# Designing a nanobody against a bacterial acyl-CoA-binding protein

This site poses a problem of mixed chemistry. Its helices and loops place greasy and aromatic side chains next to lysines and glutamines, so a binder must cover nonpolar surface without burying a charge or polar group that has no partner.

The target is a bacterial acyl-CoA-binding protein: MSDLASLFQTAQDEVVKLNDAPDVQTKLKLYALFKQASEGDVSGDRPGAINFVAQAKYDAWAKLKGVSSDGAKQQYIDLVEELKRNDS

The starting binder is a 122-residue nanobody (VHH): QVQLQESGGGLVQAGGSLRLSCAASGNINKDSIVGWYRQAPGKERELVAGILSPGDIDYADSVKGRFTISRDNAKNTVYLQMNSLKPEDTAVYYCAVYIEKYLNLLDIKAYWGQGTQVTVSS

Numbering runs sequentially along each chain and follows no antibody scheme. Every structure and binding verdict here is computed, not measured. Each step is compared with the parent sequence, the best design up to that point.

## Step 1: Y98Q and I108K

Q: Are Y98Q and I108K bad news for binding?

A: Yes, the prediction is very bad news. In the parent's CDR3, Y98 rests against target F52 and V53, and I108 also touches V53. The mutant has no reliable pose. Polar and charged replacements probably suit this greasy patch poorly, though their effects cannot be separated. The parent stays.

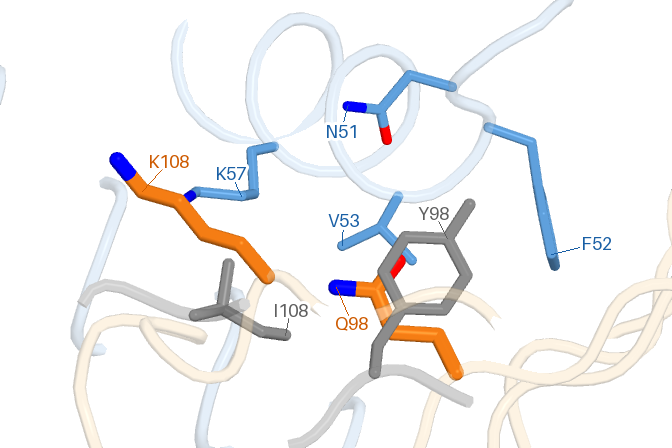
Y98Q and I108K beside target F52, V53 and K57, with old side chains gray, new ones orange and target residues blue. These views use one predicted model apiece and draw its polar contacts as dashes; the text counts only contacts that most of the models share.

## Step 2: Y98L

Q: Is binding impaired by Y98L?

A: Yes, predicted binding is severely impaired. Leucine keeps the position hydrophobic, yet no convincing complex forms. This suggests that target F52 and V53 need the reach or flat face of the tyrosine ring. Y98 is retained.

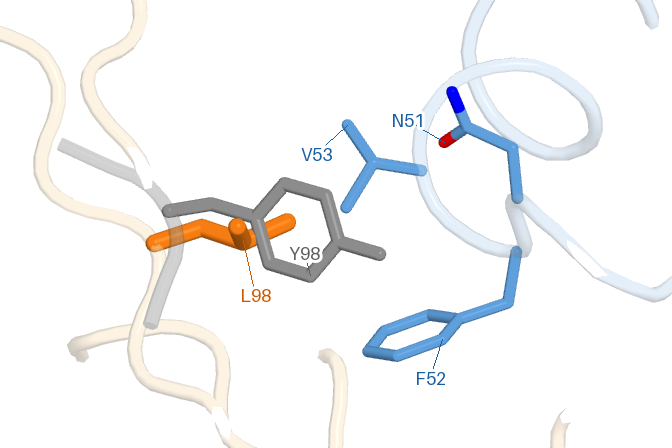
Y98L beside target N51, F52 and V53.

## Step 3: L105K

Q: Is L105K something I'd regret ordering?

A: Probably, as predicted binding gets worse. In CDR3, L105 lies against target K27, L28 and K57, and its backbone hydrogen-bonds to K57. Lysine holds no lasting contact, plausibly because the target's lysines repel it. Binder L106 takes over the bond to K57 and S53 bonds to target Q25, but Y98 leaves target F52 and L103 leaves V16. The mutation is dropped.

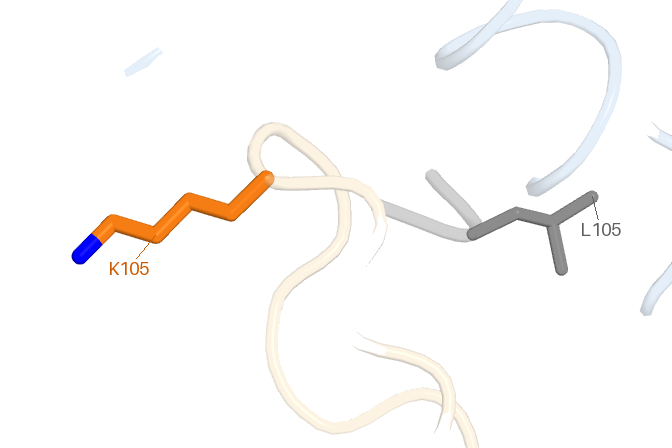
L105K, with the old binder laid onto the new pose and no target residue close enough to draw.

## Step 4: D58R

Q: Does D58R weaken or strengthen the grip on the target?

A: It strengthens the predicted grip. D58 in CDR2 has no consistent partner, whereas arginine reaches target F52. Its long chain and flat, charged tip are well suited to lying against an aromatic ring. Elsewhere, binder L103 gains target L18 and N104 gains L30, while binder D56 loses its hydrogen bond to Q25. This design becomes the parent sequence.

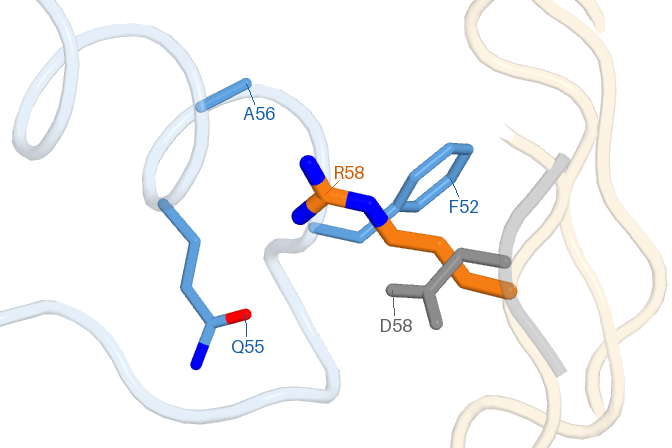
D58R beside target F52, Q55 and A56.

## Step 5: L103V

Q: Up, down or flat: binding after L103V?

A: Flat, in the prediction. L103 in CDR3 spreads over target V15, V16, L18, A21 and P22. The shorter valine keeps only V15 and P22, so the other contacts appear to add little. The parent stays.

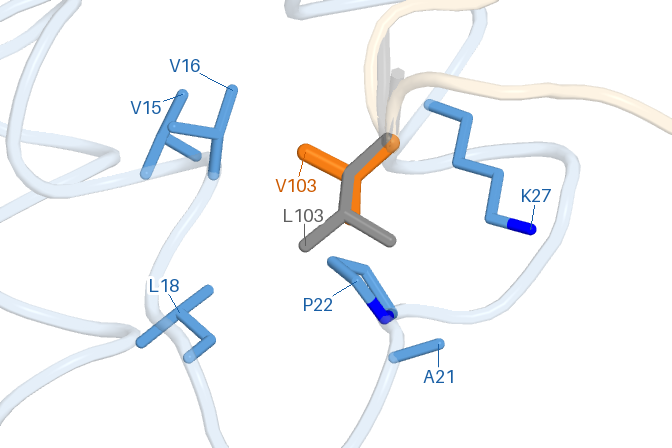
L103V beside target V15, V16, L18, A21 and P22.

## Step 6: I51V and L52R

Q: Are I51V and L52R bad news for binding?

A: Yes, modelled binding falls sharply. In CDR2, I51 only grazes target F52, while binder L52 nestles among target V24, F52 and A56. The mutant finds no dependable pose. A bulky charge in that nonpolar spot is the likelier cause, but it is not tested alone. Neither mutation is kept.

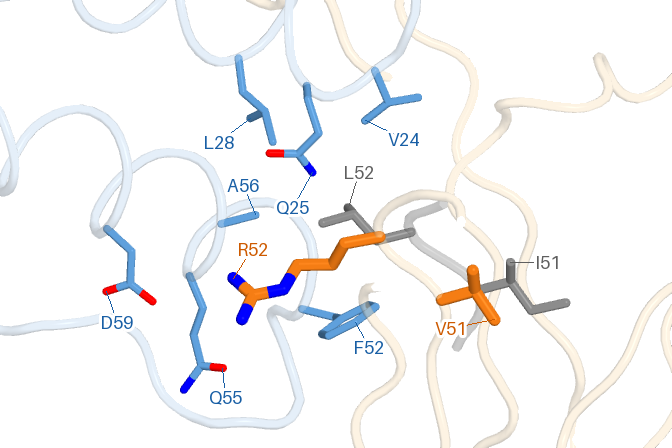
I51V and L52R beside target V24, F52 and A56.

## Step 7: L103Q and L105Y

Q: Is binding impaired by L103Q and L105Y?

A: No, it is predicted to be preserved. Q103 gives up target V16 and L18, keeps V15, A21 and P22, and hydrogen-bonds to K27. Y105 keeps the leucine's contacts and adds target V24. Binder Y102 gains target V16 as N104 loses L30. There seems to be room for an amide at 103 and a ring at 105, but the parent stays.

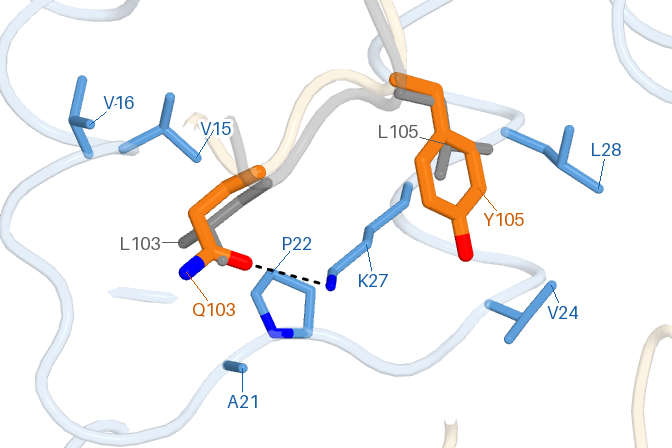
L103Q and L105Y beside target V15, P22, V24, K27 and L28.

## Step 8: D56E and I108Y

Q: Would I regret ordering D56E with I108Y?

A: Probably, since computed binding gets much worse. In CDR2, E56 turns a glancing contact with target Q25 into a hydrogen bond, and Y108 still touches target V53. Other gains include a salt bridge from binder R58 to target D59. However, binder Y98 loses target F52, and L103 loses L18 and P22. The larger side chains may shift the fit, so that new polar bonds come at the expense of packing. Both are dropped.

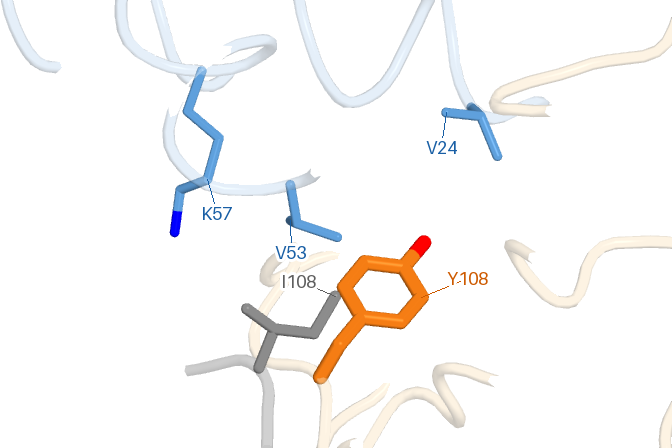
I108Y beside target V24, V53 and K57.

## Step 9: G50F and N104V

Q: Do G50F and N104V weaken or strengthen the grip?

A: They weaken the predicted grip greatly. G50 in CDR2 just brushes target F52, and N104 in CDR3 rests on target L30. No credible pose survives the changes. A ring replacing glycine could crowd F52, although valine could also distort CDR3. The parent stays.

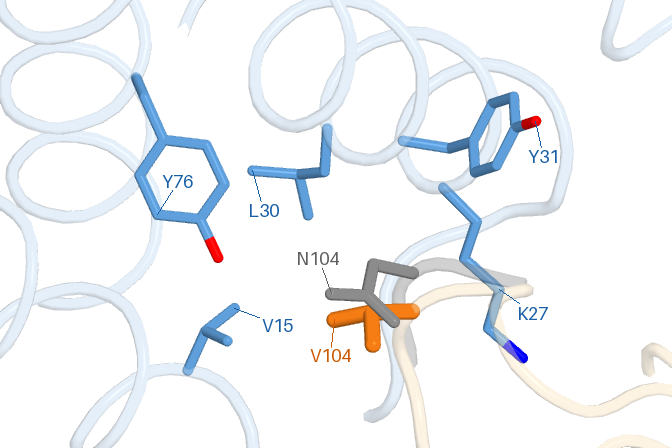
N104V beside target K27, L30 and Y31.

## Step 10: S53M and L106I

Q: Up, down or flat: binding after S53M and L106I?

A: Up, by prediction. S53 in CDR2 hardly reaches target V24 and Q25, whereas the long, flexible methionine settles on both. In CDR3, I106 keeps the leucine's contacts with target Y31 and F34, while binder N104 loses L30. The added packing at 53 is a plausible explanation, but neither mutation is isolated. Both join D58R in the new parent sequence.

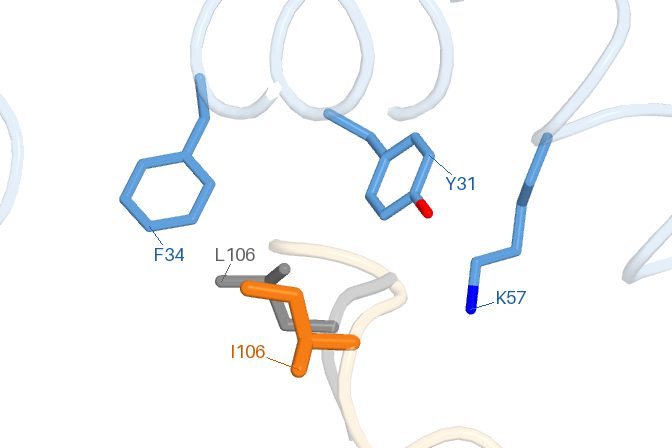
L106I beside target Y31, F34 and K57.

## Step 11: L52I and Y98I

Q: Are L52I and Y98I bad news for binding?

A: Yes, predicted binding declines. Binder I52 trades target V24 for V53, and I98 still touches target F52 and V53. New contacts form with target D23, A49 and F52, but binder R58 loses F52, I106 loses F34 and I108 loses V53. Side-chain shape seems to matter here even when hydrophobicity is conserved. The pair is dropped.

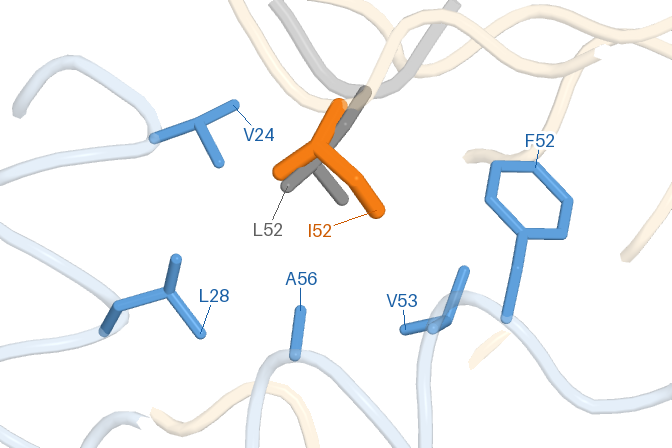
L52I beside target V24, F52, V53 and A56.

## Step 12: L105G

Q: Is binding impaired by L105G?

A: Yes, the prediction has it impaired. Glycine gives up the leucine's hold on target K27, L28 and K57, including the backbone hydrogen bond. Binder E100 also loses its salt bridge to K27, and L103 loses target A21. The leucine probably anchors the surrounding loop, and it stays.

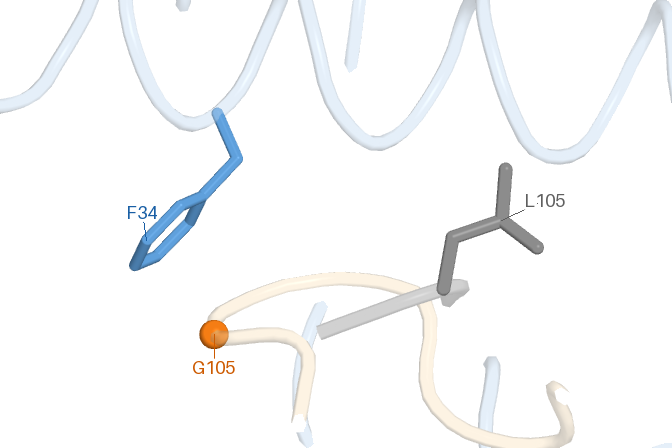
L105G near target F34, with the old binder laid onto the new pose.

## Step 13: V34T and L105F

Q: Would I regret ordering V34T with L105F?

A: Not really, as expected binding is about the same. Position 34 in CDR1 only skims target F52 with either residue. F105 keeps the leucine's contacts and adds target V24 and Y31, while binder L52 loses V24. Again a ring appears to fit at 105 without a net gain. The parent stays.

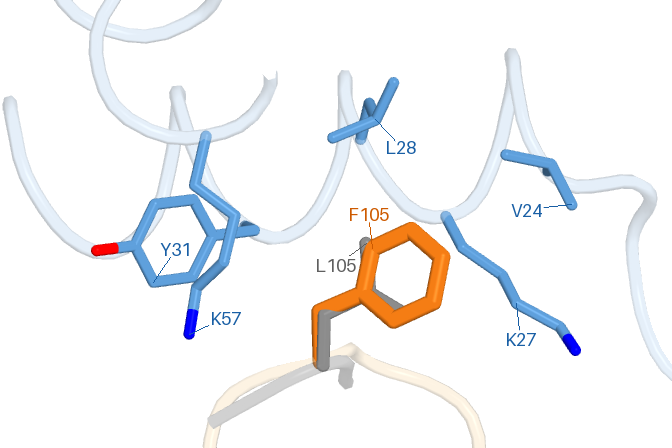
L105F beside target V24, K27, L28, Y31 and K57.

## Step 14: L103V

Q: In the current parent, does L103V weaken or strengthen the grip?

A: Neither, as the modelled grip is essentially unchanged. L103 now touches target A21 and P22, and valine exchanges A21 for V15. This part of the site seems forgiving about side-chain size. L103 is retained.

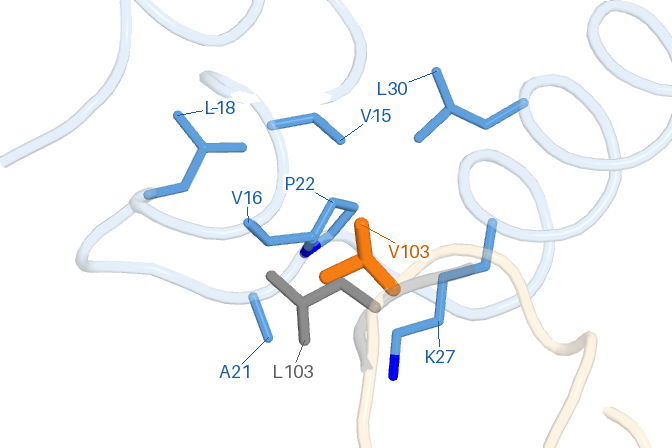
L103V beside target V15, A21 and P22.

## Step 15: I33W

Q: Up, down or flat: binding after I33W?

A: Far down, in the prediction. In CDR1, tryptophan touches target V24, F52 and V53, just as isoleucine does. Binder L105 gains target Y31, but L52 loses V24, R58 loses F52 and I108 loses V53. The large ring probably wedges its neighbors away from the target. I33 stays.

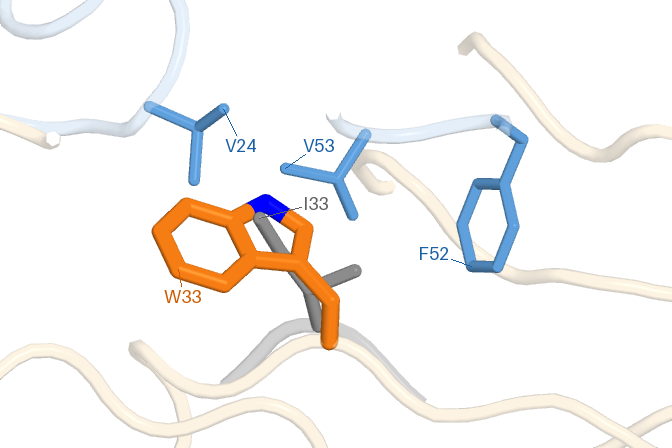
I33W beside target V24, F52 and V53.

## Step 16: I33P and Y102F

Q: Are I33P and Y102F bad news for binding?

A: No, the prediction is neither good nor bad. The compact P33 keeps target F52 and V53 but loses V24. In CDR3, F102 touches target V16 as tyrosine does, suggesting that the hydroxyl is dispensable. Binder L52 gains target V53 and L103 gains V16, which may compensate for the loss. The parent stays.

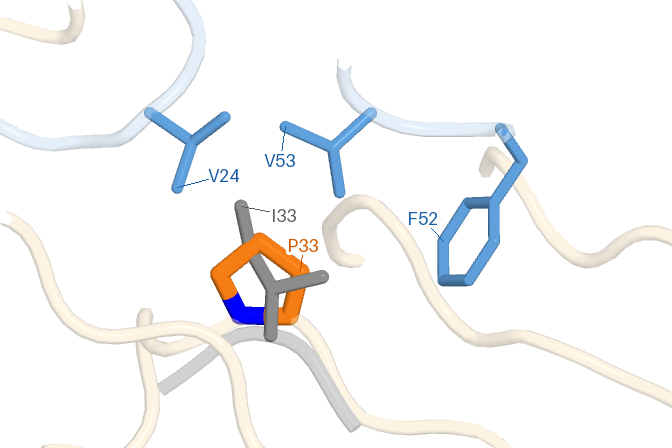
I33P beside target V24, F52 and V53.

## Step 17: R58L

Q: Is binding impaired by R58L?

A: Yes, computed binding is heavily impaired. In this parent, R58 lies against target F52 and hydrogen-bonds to both the F52 backbone and Q55. Leucine keeps the packing but cannot make those bonds. Together with the result for aspartate, this suggests that the position needs both reach and hydrogen-bond donors. R58 stays.

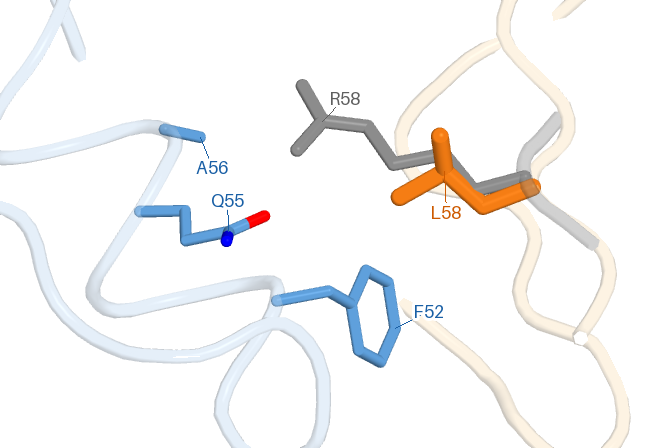
R58L beside target F52, Q55 and A56.

## Step 18: I106V and I108V

Q: Would I regret ordering I106V with I108V?

A: Not really, since predicted binding holds about level. V106 keeps target Y31 but loses F34, while V108 leaves target V53 and only grazes K57. The contacts do not explain why these losses cost so little. The parent stays.

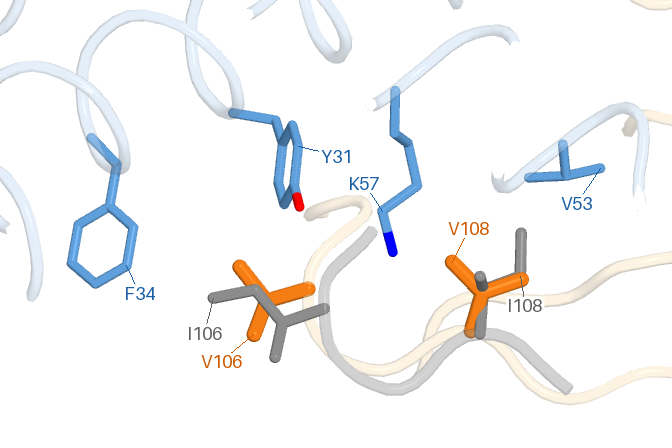
I106V and I108V beside target Y31, F34, V53 and K57.

## Step 19: L52D

Q: Does L52D weaken or strengthen the grip?

A: It weakens the predicted grip drastically. The leucine's contacts with target V24, F52 and A56 give way to a complex with no trustworthy pose. A carboxylate here would likely shed water without gaining a partner. L52 stays.

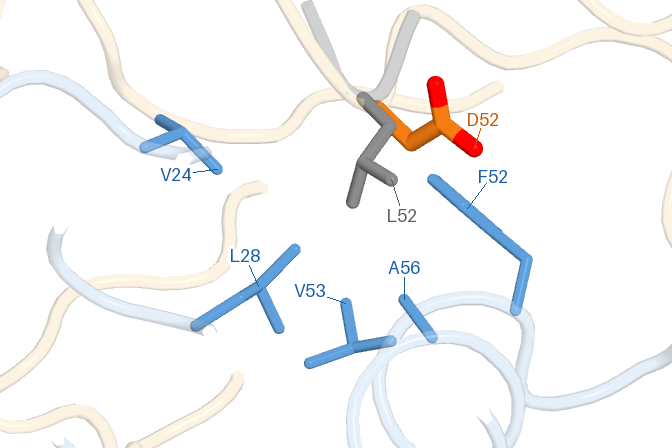
L52D beside target V24, F52 and A56.

## The resulting design

The best design comes from step 10 and carries S53M, D58R and L106I. Its predicted binding is far better than that of the start, and its modelled interface is moderately confident.

Its sequence is: QVQLQESGGGLVQAGGSLRLSCAASGNINKDSIVGWYRQAPGKERELVAGILMPGDIRYADSVKGRFTISRDNAKNTVYLQMNSLKPEDTAVYYCAVYIEKYLNLIDIKAYWGQGTQVTVSS

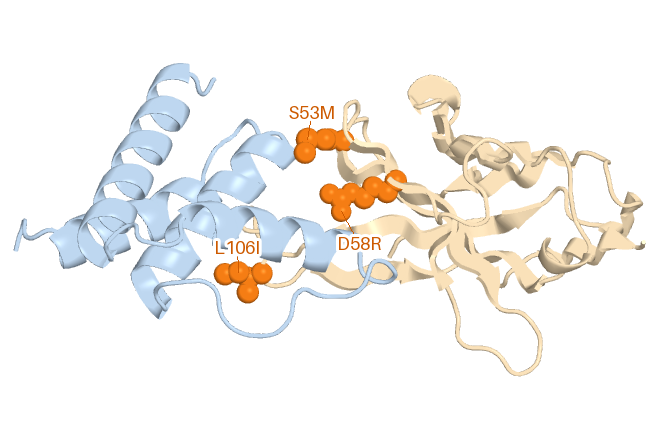
The whole final complex, with the target pale blue, the binder pale orange and side chains that differ from the start as orange spheres.

## What this target wants from a binder

The predictions favor a closely fitted nonpolar surface around target V24, F52, V53 and A56. On the binder, that means a compact residue at 33, leucine at 52 and the tyrosine ring at 98. They also favor arginine at binder 58, which combines packing on target F52 with hydrogen bonds to its backbone and to Q55. Methionine at 53 and isoleucine at 106 are favored as a pair.

Against target K27, L28 and K57, the predictions favor a substantial, uncharged side chain at binder 105. Leucine serves, and aromatic rings are tolerated in the combinations tried. Binder 103 is more permissive, and 106 and 108 can shrink together to valine.

The changes to avoid, by these predictions, are charge at binder 52, tryptophan at 33, lysine or glycine at 105, and leucine at 58 or 98. Added bulk at 50 or 108 is also suspect, though each appears only alongside another mutation. An extra contact is not enough to improve predicted binding, so check what the neighboring residues lose when it forms.